Mutating an antibody against an XRE family regulator

A phenylalanine near the end of a helix stands out in this site, an aromatic ring among mostly amide and acidic side chains. It belongs to the target, a DNA-binding XRE family transcriptional regulator from Bacillota.

Target sequence: MVRNLKPQEVFAQRLKELREENQLTQEQLADQISTSKQVISRYEKNQREPGINIVAKIADFFQVSIDYLAGKINHK

Starting antibody Fv: VH: EVQLVESGAEVKKPGSSVKVSCKASGYTFTDYAMHWVRQAPGQGLEWMGGIVLKHDRTYYAQKFQGRVTITADESTSTAYMELSSLRSEDTAVYYCARVGIQAIHGMAVWGQGTTVTVSS VL: QSALTQPASVSGSLGQSVTISCTGTSSDVRNLNLVSWYQQHPGKAPNLMIYEKKRPSGVSNRFSGSKSGNTASLTISGLQAEDEADYYCSSLLNVNNIVFGGGTKLTVL

Predicted complex (target, then binder):
Amino acid sequence: MVRNLKPQEVFAQRLKELREENQLTQEQLADQISTSKQVISRYEKNQREPGINIVAKIADFFQVSIDYLAGKINHK
Amino acid sequence: EVQLVESGAEVKKPGSSVKVSCKASGYTFTDYAMHWVRQAPGQGLEWMGGIVLKHDRTYYAQKFQGRVTITADESTSTAYMELSSLRSEDTAVYYCARVGIQAIHGMAVWGQGTTVTVSS
Amino acid sequence: QSALTQPASVSGSLGQSVTISCTGTSSDVRNLNLVSWYQQHPGKAPNLMIYEKKRPSGVSNRFSGSKSGNTASLTISGLQAEDEADYYCSSLLNVNNIVFGGGTKLTVL
Repeated sequence: MVRNLKPQEVFAQRLKELREENQLTQEQLADQISTSKQVISRYEKNQREPGINIVAKIADFFQVSIDYLAGKINHK
Repeated sequence: EVQLVESGAEVKKPGSSVKVSCKASGYTFTDYAMHWVRQAPGQGLEWMGGIVLKHDRTYYAQKFQGRVTITADESTSTAYMELSSLRSEDTAVYYCARVGIQAIHGMAVWGQGTTVTVSS
Repeated sequence: QSALTQPASVSGSLGQSVTISCTGTSSDVRNLNLVSWYQQHPGKAPNLMIYEKKRPSGVSNRFSGSKSGNTASLTISGLQAEDEADYYCSSLLNVNNIVFGGGTKLTVL
């Protein structure tokens, strides 16, 4: 399973990485994009698929492409 | 006690560069973001950029992209901000500022400020 | 200049309350993200008074922060002479864009 991750799996990994690189707690990120800590936790655990509007909001906040978050590219 | 001590005042000619230092003490230097904020005489605060050593991340405000370089030396617990191609409008007090424990942009500890004067 | 608008000045009498507003000025700033407030006395570095809605250790409980939509507010109750200073709001718009408001001069009468 680990050779080709699905977009939701890549999103979960890259969201956690971006959040930690910028020294944000899950609660702080949730506040930033107007959602709850529980929703952020579920995204990072790959327990909830994000909608496209949420993906776009996260991409804009971290200044990365949607393609990066979805795993179409490997560089920011 | 957490302290940030900045280098002394500087007088510079237009077209030159200035490098301001900020020596940190009282905490684990690499764990906290360090930001640079300037304030022109009679004007408000303006964010220039920041650095997070733990994650090897440097951030620059778009206005200063290409003119500012932010670095740090872990061995001396010192952050640096270098501003090149100086103009008279760069005359300002330059502050270094560290975030608090639970903040990503809440600048809880400030240096005393470094006055940089750009005149011909 | 700034994407955050503050009144240029506010005033209040000793013992009263004053509120300083901070409003996002662009249609793209519909909710301010992570707002902090700073107090600056003349000749001194700024001092963090409120991060989000919380006070740092050592800051008087006379200072409180609130937010509604794209407007954040700093409320100072029981005004004292030492509260006379410049006050700045700040917001994290994205990881590469921290903005400060233009500042508000508080005069205590």

Every structure here is a prediction, and every binding outcome is inferred from those predictions without any measurement. Residues are numbered sequentially along each chain, not by an antibody scheme.

At the start, light-chain Leu92, Asn94 and Val95 in CDR-L3 gather around target Phe61, while the heavy-chain loops cover target Glu20 to Leu24. Each mutant is made from the working design, the best so far, and its mutations are carried forward only if predicted binding improves.

Heavy-chain Tyr32Phe leaves predicted binding essentially unchanged. This CDR-H1 tyrosine only grazes target Gln23, and phenylalanine makes no lasting contact, so the hydroxyl appears to contribute little.

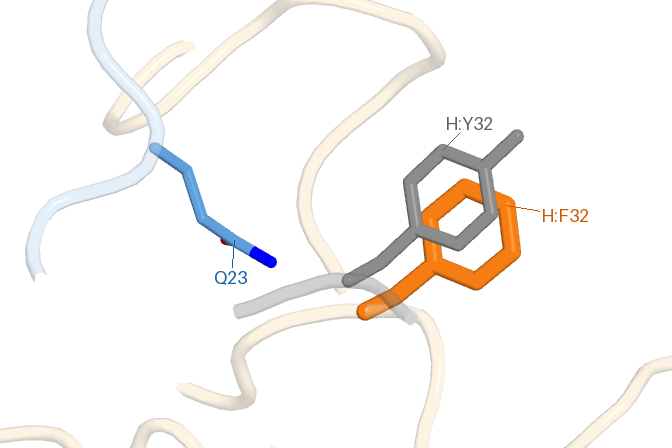
Heavy-chain Tyr32Phe beside target Gln23, with the old side chain gray, the new one orange and the target blue. Each close-up shows one of several predicted models, with close polar atoms joined by dashes; the text goes by what most predictions agree on, which may be fewer bonds.

Light-chain Leu92Asn is predicted to impair binding severely. The leucine lies against target Phe61 while its backbone hydrogen-bonds to target Gln32, and with asparagine the antibody cannot be placed reliably. The side chains are similar in size, which suggests that the ring needs a nonpolar partner here.

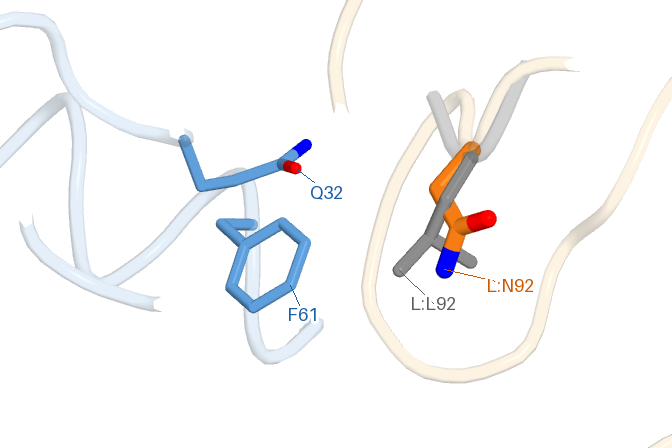
Light-chain Leu92Asn laid onto the earlier design's pose, with target Gln32 and Phe61.

Heavy-chain Tyr59Ile with heavy-chain Ala103Asp makes little difference to expected affinity. In CDR-H2, isoleucine gives up the tyrosine's hydrogen bond and packing with target Asn22. Heavy-chain Arg57 bonds to that asparagine instead, leaving its salt bridge to target Glu21, and the new CDR-H3 aspartate makes a backbone hydrogen bond to target Gln23. The gains and losses may cancel.

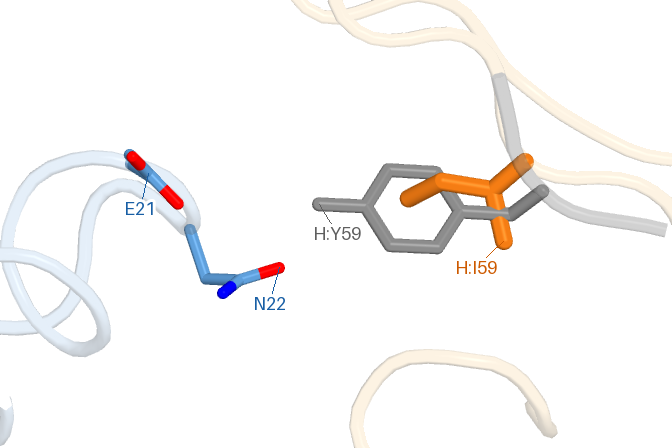
Heavy-chain Tyr59Ile with target Glu21 and Asn22.

The mutant combining heavy-chain Ile104Phe and light-chain Asn96Pro is less likely to bind, by the model. The isoleucine rests on target Leu24 and the asparagine brushes target Gln63, but their replacements have no dependable placement. The larger ring may crowd CDR-H3, or proline may distort CDR-L3; the effects cannot be separated.

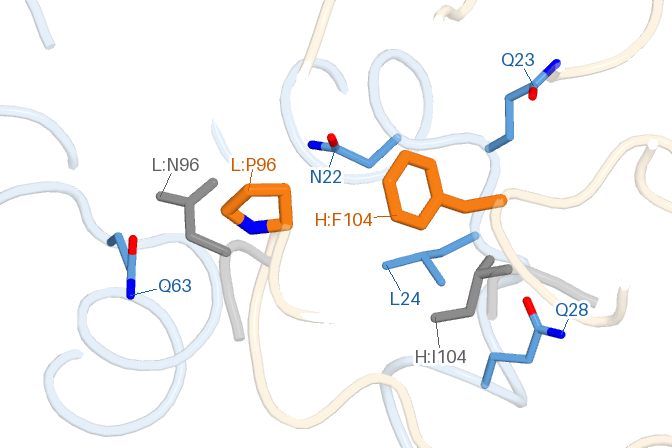
Heavy-chain Ile104Phe and light-chain Asn96Pro with target Asn22, Gln23, Leu24, Gln28 and Gln63.

With heavy-chain Val52Thr, predicted binding holds steady. Packing between this CDR-H2 position and target Gln23 fades to a light touch, while light-chain Asn31 gains a hydrogen bond to target Ser34. Threonine keeps valine's branched shape, which may be why it is tolerated.

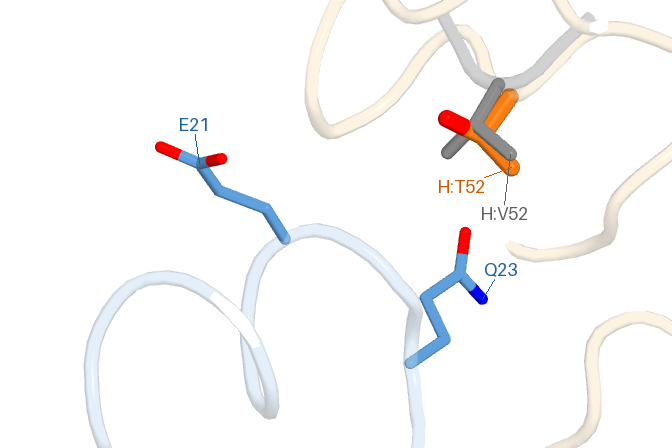
Heavy-chain Val52Thr with target Glu21 and Gln23.

Light-chain Val95Tyr is expected to reduce affinity sharply. The valine nestles among target Asn22, Phe61, Phe62 and Gln63, and shares a backbone-to-backbone hydrogen bond with that same Phe61. The mutant yields no trustworthy complex, probably because tyrosine is too large for the space.

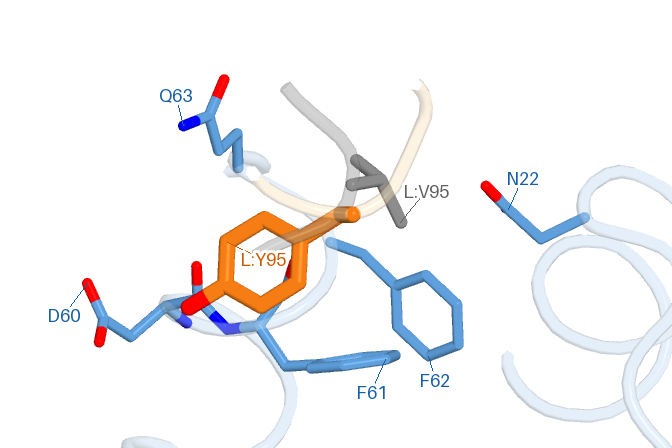
Light-chain Val95Tyr with target Asn22, Asp60, Phe61, Phe62 and Gln63.

Heavy-chain His55Tyr is predicted to improve binding, and this mutant becomes the working design. In CDR-H2, both residues hydrogen-bond to the backbone of target Glu20 and lie against target Glu20 and Glu21, but tyrosine also reaches target Gln23. Its larger ring plausibly covers more of the methylene groups in these long side chains. Elsewhere, heavy-chain Val52 and Ile104 lose packing, while the light chain gains contacts with target Ser34 and Gln63.

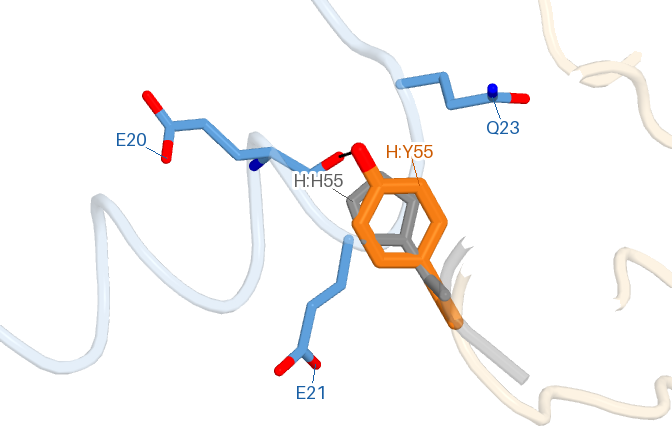
Heavy-chain His55Tyr with target Glu20, Glu21 and Gln23.

Pairing heavy-chain Tyr55Arg with light-chain Leu93Phe greatly reduces predicted binding. Arginine might seem suited to target Glu20 and Glu21, but it removes the ring that lies across them. The leucine only skims target Gln32 and Phe61, where phenylalanine could be too bulky. The modelled complex is too uncertain to support either explanation, and either mutation could be responsible.

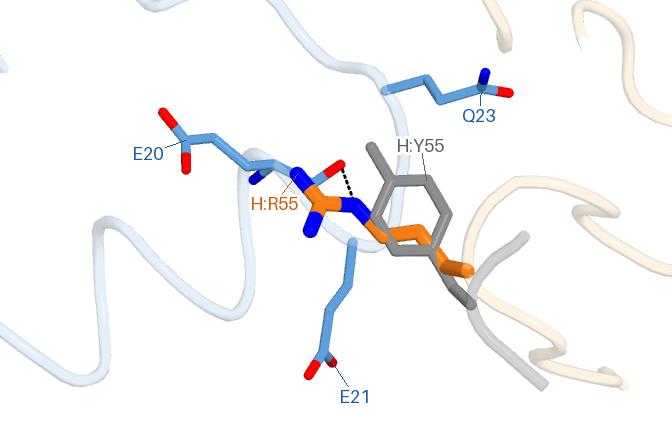
Heavy-chain Tyr55Arg with target Glu20, Glu21 and Gln23.

Light-chain Pro56Ala is expected to enhance affinity and is carried forward. Neither residue at this CDR-L2 position holds a contact with the target, so the interface does not explain the gain.

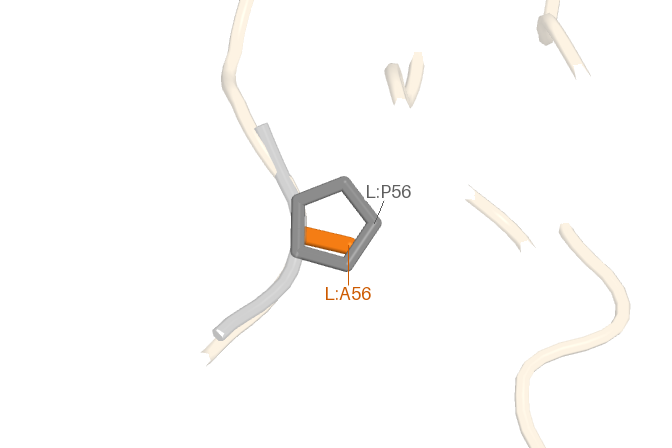
Light-chain Pro56Ala, with no target residue close enough to draw.

Predicted binding is reduced when heavy-chain Tyr32Leu accompanies light-chain Asn94Ser. The heavy-chain position has no persistent contact before or after. The asparagine spans target Phe61 and Gln63, whereas the shorter serine reaches only the phenylalanine. That loss may matter, though an indirect effect of the leucine is also possible.

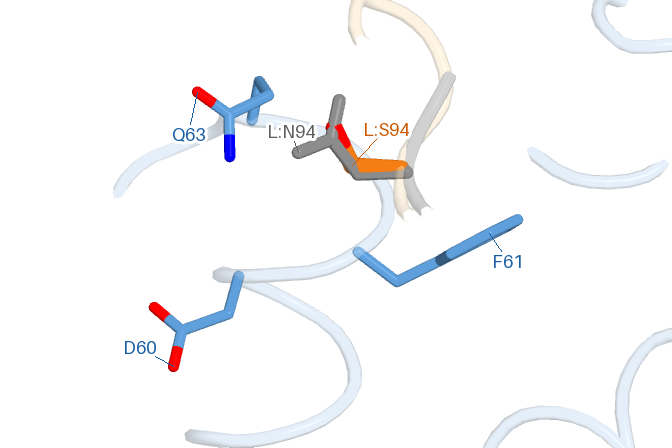
Light-chain Asn94Ser with target Asp60, Phe61 and Gln63.

Light-chain Leu34Asp makes the antibody much less likely to bind, by the model. This CDR-L1 leucine leans on target Gln28 and Gln32. Aspartate keeps only the latter, adding a hydrogen bond to it, and light-chain Val95 loses touch with target Asn22. The new bond apparently cannot repay the lost packing and a negative charge near target Asp31.

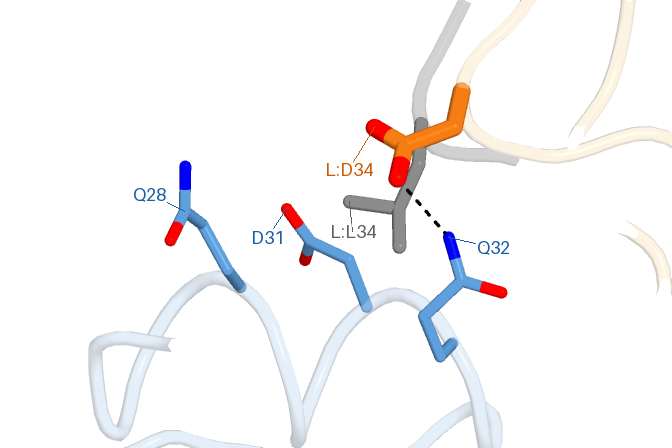
Light-chain Leu34Asp with target Gln28, Asp31 and Gln32.

Together, light-chain Asn33Asp and Val95Ala are predicted to impair binding badly. The asparagine sits against target Asp31 and Gln32, where a carboxylate would probably be repelled, and alanine would underfill the valine's niche beside target Phe61. No reliable arrangement emerges, and neither mutation can be singled out.

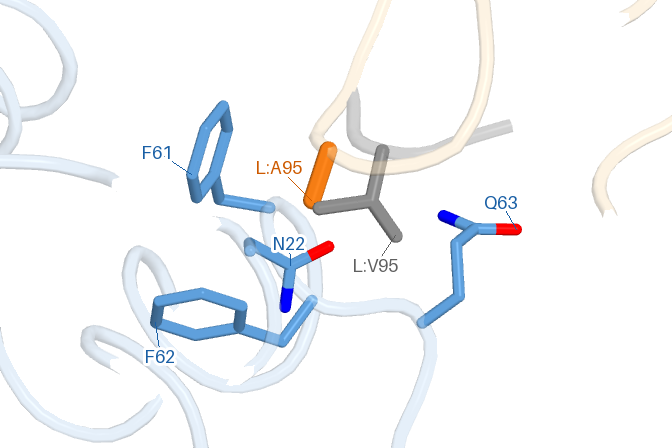
Light-chain Val95Ala with target Asn22, Phe61, Phe62 and Gln63.

With heavy-chain Val99Ser and Gly106Ala, predicted binding is improved, and both mutations join the working design. Serine, like valine, scarcely reaches target Gln23, and neither glycine nor alanine engages the target. The contacts offer no explanation, although one or both mutations might help shape CDR-H3.

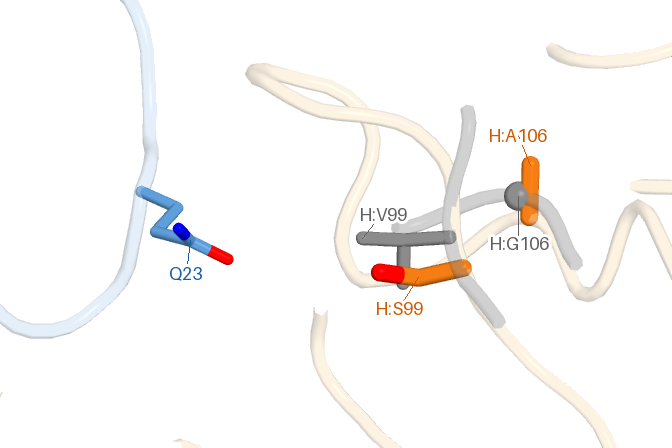
Heavy-chain Val99Ser and Gly106Ala with target Gln23.

Heavy-chain Tyr59Glu brings a steep fall in expected affinity. The hydrogen bond and packing with target Asn22 disappear, and heavy-chain Arg57 again bonds to that residue. The earlier isoleucine mutant loses the same contacts without penalty, albeit alongside a second mutation, so the likelier problem is added negative charge near target Glu21.

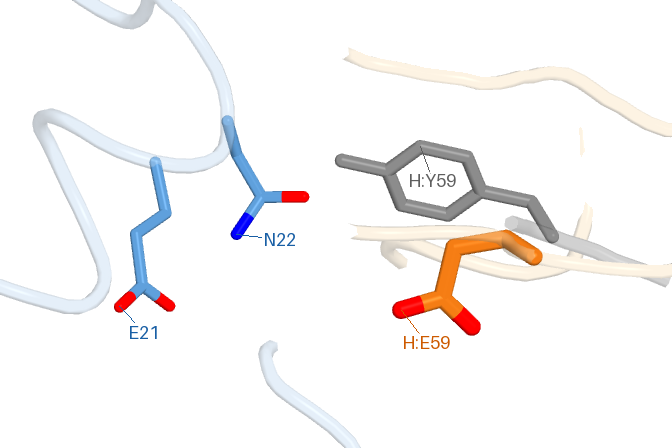
Heavy-chain Tyr59Glu with target Glu21 and Asn22.

The model finds the mutant with heavy-chain Tyr55Ser and Ser99Arg far less likely to bind. The new serine hydrogen-bonds to the backbone of target Glu21 but loses the ring's packing against target Glu20 and Gln23, while the arginine bonds to the backbone of target Gln23. Packing also shifts elsewhere, with both gains and losses. The missing ring, the arginine's bulk or both may outweigh the new bonds.

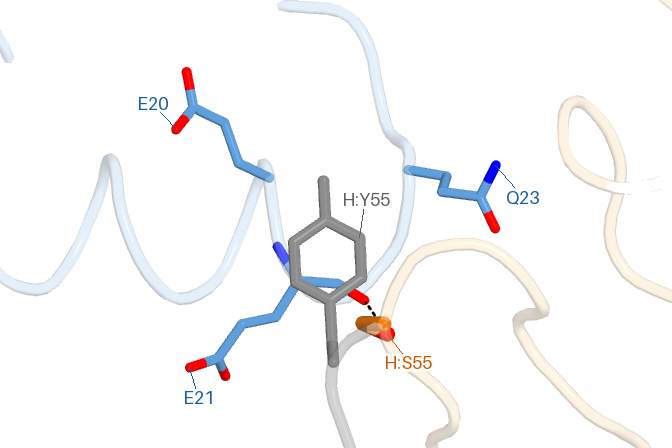
Heavy-chain Tyr55Ser with target Glu20, Glu21 and Gln23.

Heavy-chain Ser99Leu strongly reduces predicted binding. The faint contact with target Gln23 vanishes and heavy-chain Ile104 regains target Leu24, which hardly accounts for so large a drop. Since serine and valine are both accommodated, this position may simply lack room for longer side chains.

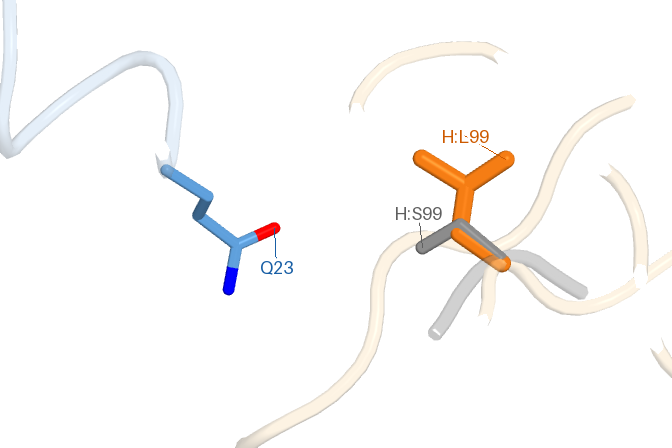
Heavy-chain Ser99Leu with target Gln23.

Light-chain Asn96Gln is expected to reduce affinity substantially. The longer amide turns a glancing contact with target Gln63 into packing, and light-chain Asn33 gains contact with target Asp31. These additions leave the loss unexplained, a reminder that more contact need not mean a better prediction.

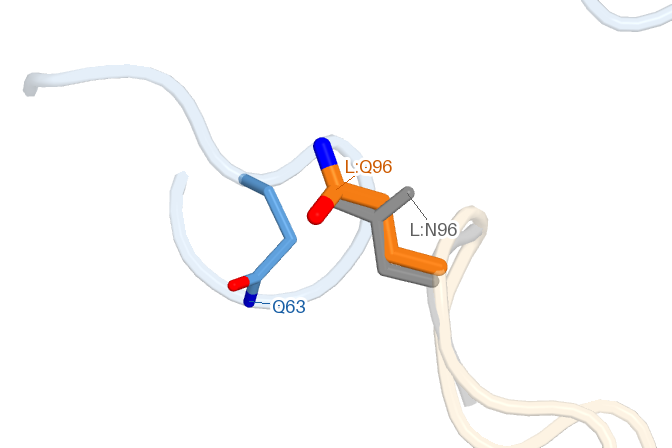
Light-chain Asn96Gln with target Gln63.

The best design overall carries heavy-chain His55Tyr, Val99Ser and Gly106Ala with light-chain Pro56Ala. It is predicted to bind far better than the starting antibody, and its interface is modelled with confidence.

Final sequence: VH: EVQLVESGAEVKKPGSSVKVSCKASGYTFTDYAMHWVRQAPGQGLEWMGGIVLKYDRTYYAQKFQGRVTITADESTSTAYMELSSLRSEDTAVYYCARSGIQAIHAMAVWGQGTTVTVSS VL: QSALTQPASVSGSLGQSVTISCTGTSSDVRNLNLVSWYQQHPGKAPNLMIYEKKRASGVSNRFSGSKSGNTASLTISGLQAEDEADYYCSSLLNVNNIVFGGGTKLTVL

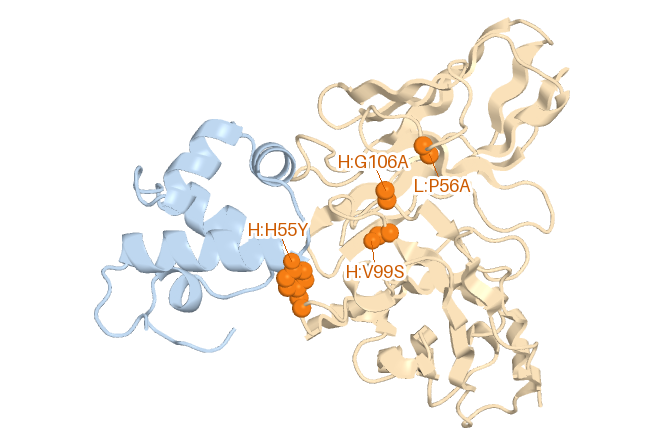
The whole final complex, with the target pale blue, the antibody pale orange and side chains that differ from the start as orange spheres.

The predictions favor a binder that meets target Phe61 with closely fitting aliphatic side chains, light-chain Leu92 and Val95, with light-chain Asn94 and Asn96 retained beside target Gln63. Light-chain Leu34 supplies nonpolar packing against target Gln28. Across the site, they favor a broad ring, heavy-chain Tyr55, over target Glu20, Glu21 and Gln23. Heavy-chain Arg57 pairs with target Glu21 and heavy-chain Tyr59 with target Asn22, though those contacts look more negotiable. Away from direct packing, the favored choices are small: heavy-chain Ser99 together with Ala106, and light-chain Ala56.

They argue against acidic side chains at light-chain 34 or heavy-chain 59, a polar amide at light-chain 92, and extra bulk at light-chain 95, light-chain 96 or heavy-chain 99. Polar as this surface is, in the model it appears to reward a snug fit more than added hydrogen bonds.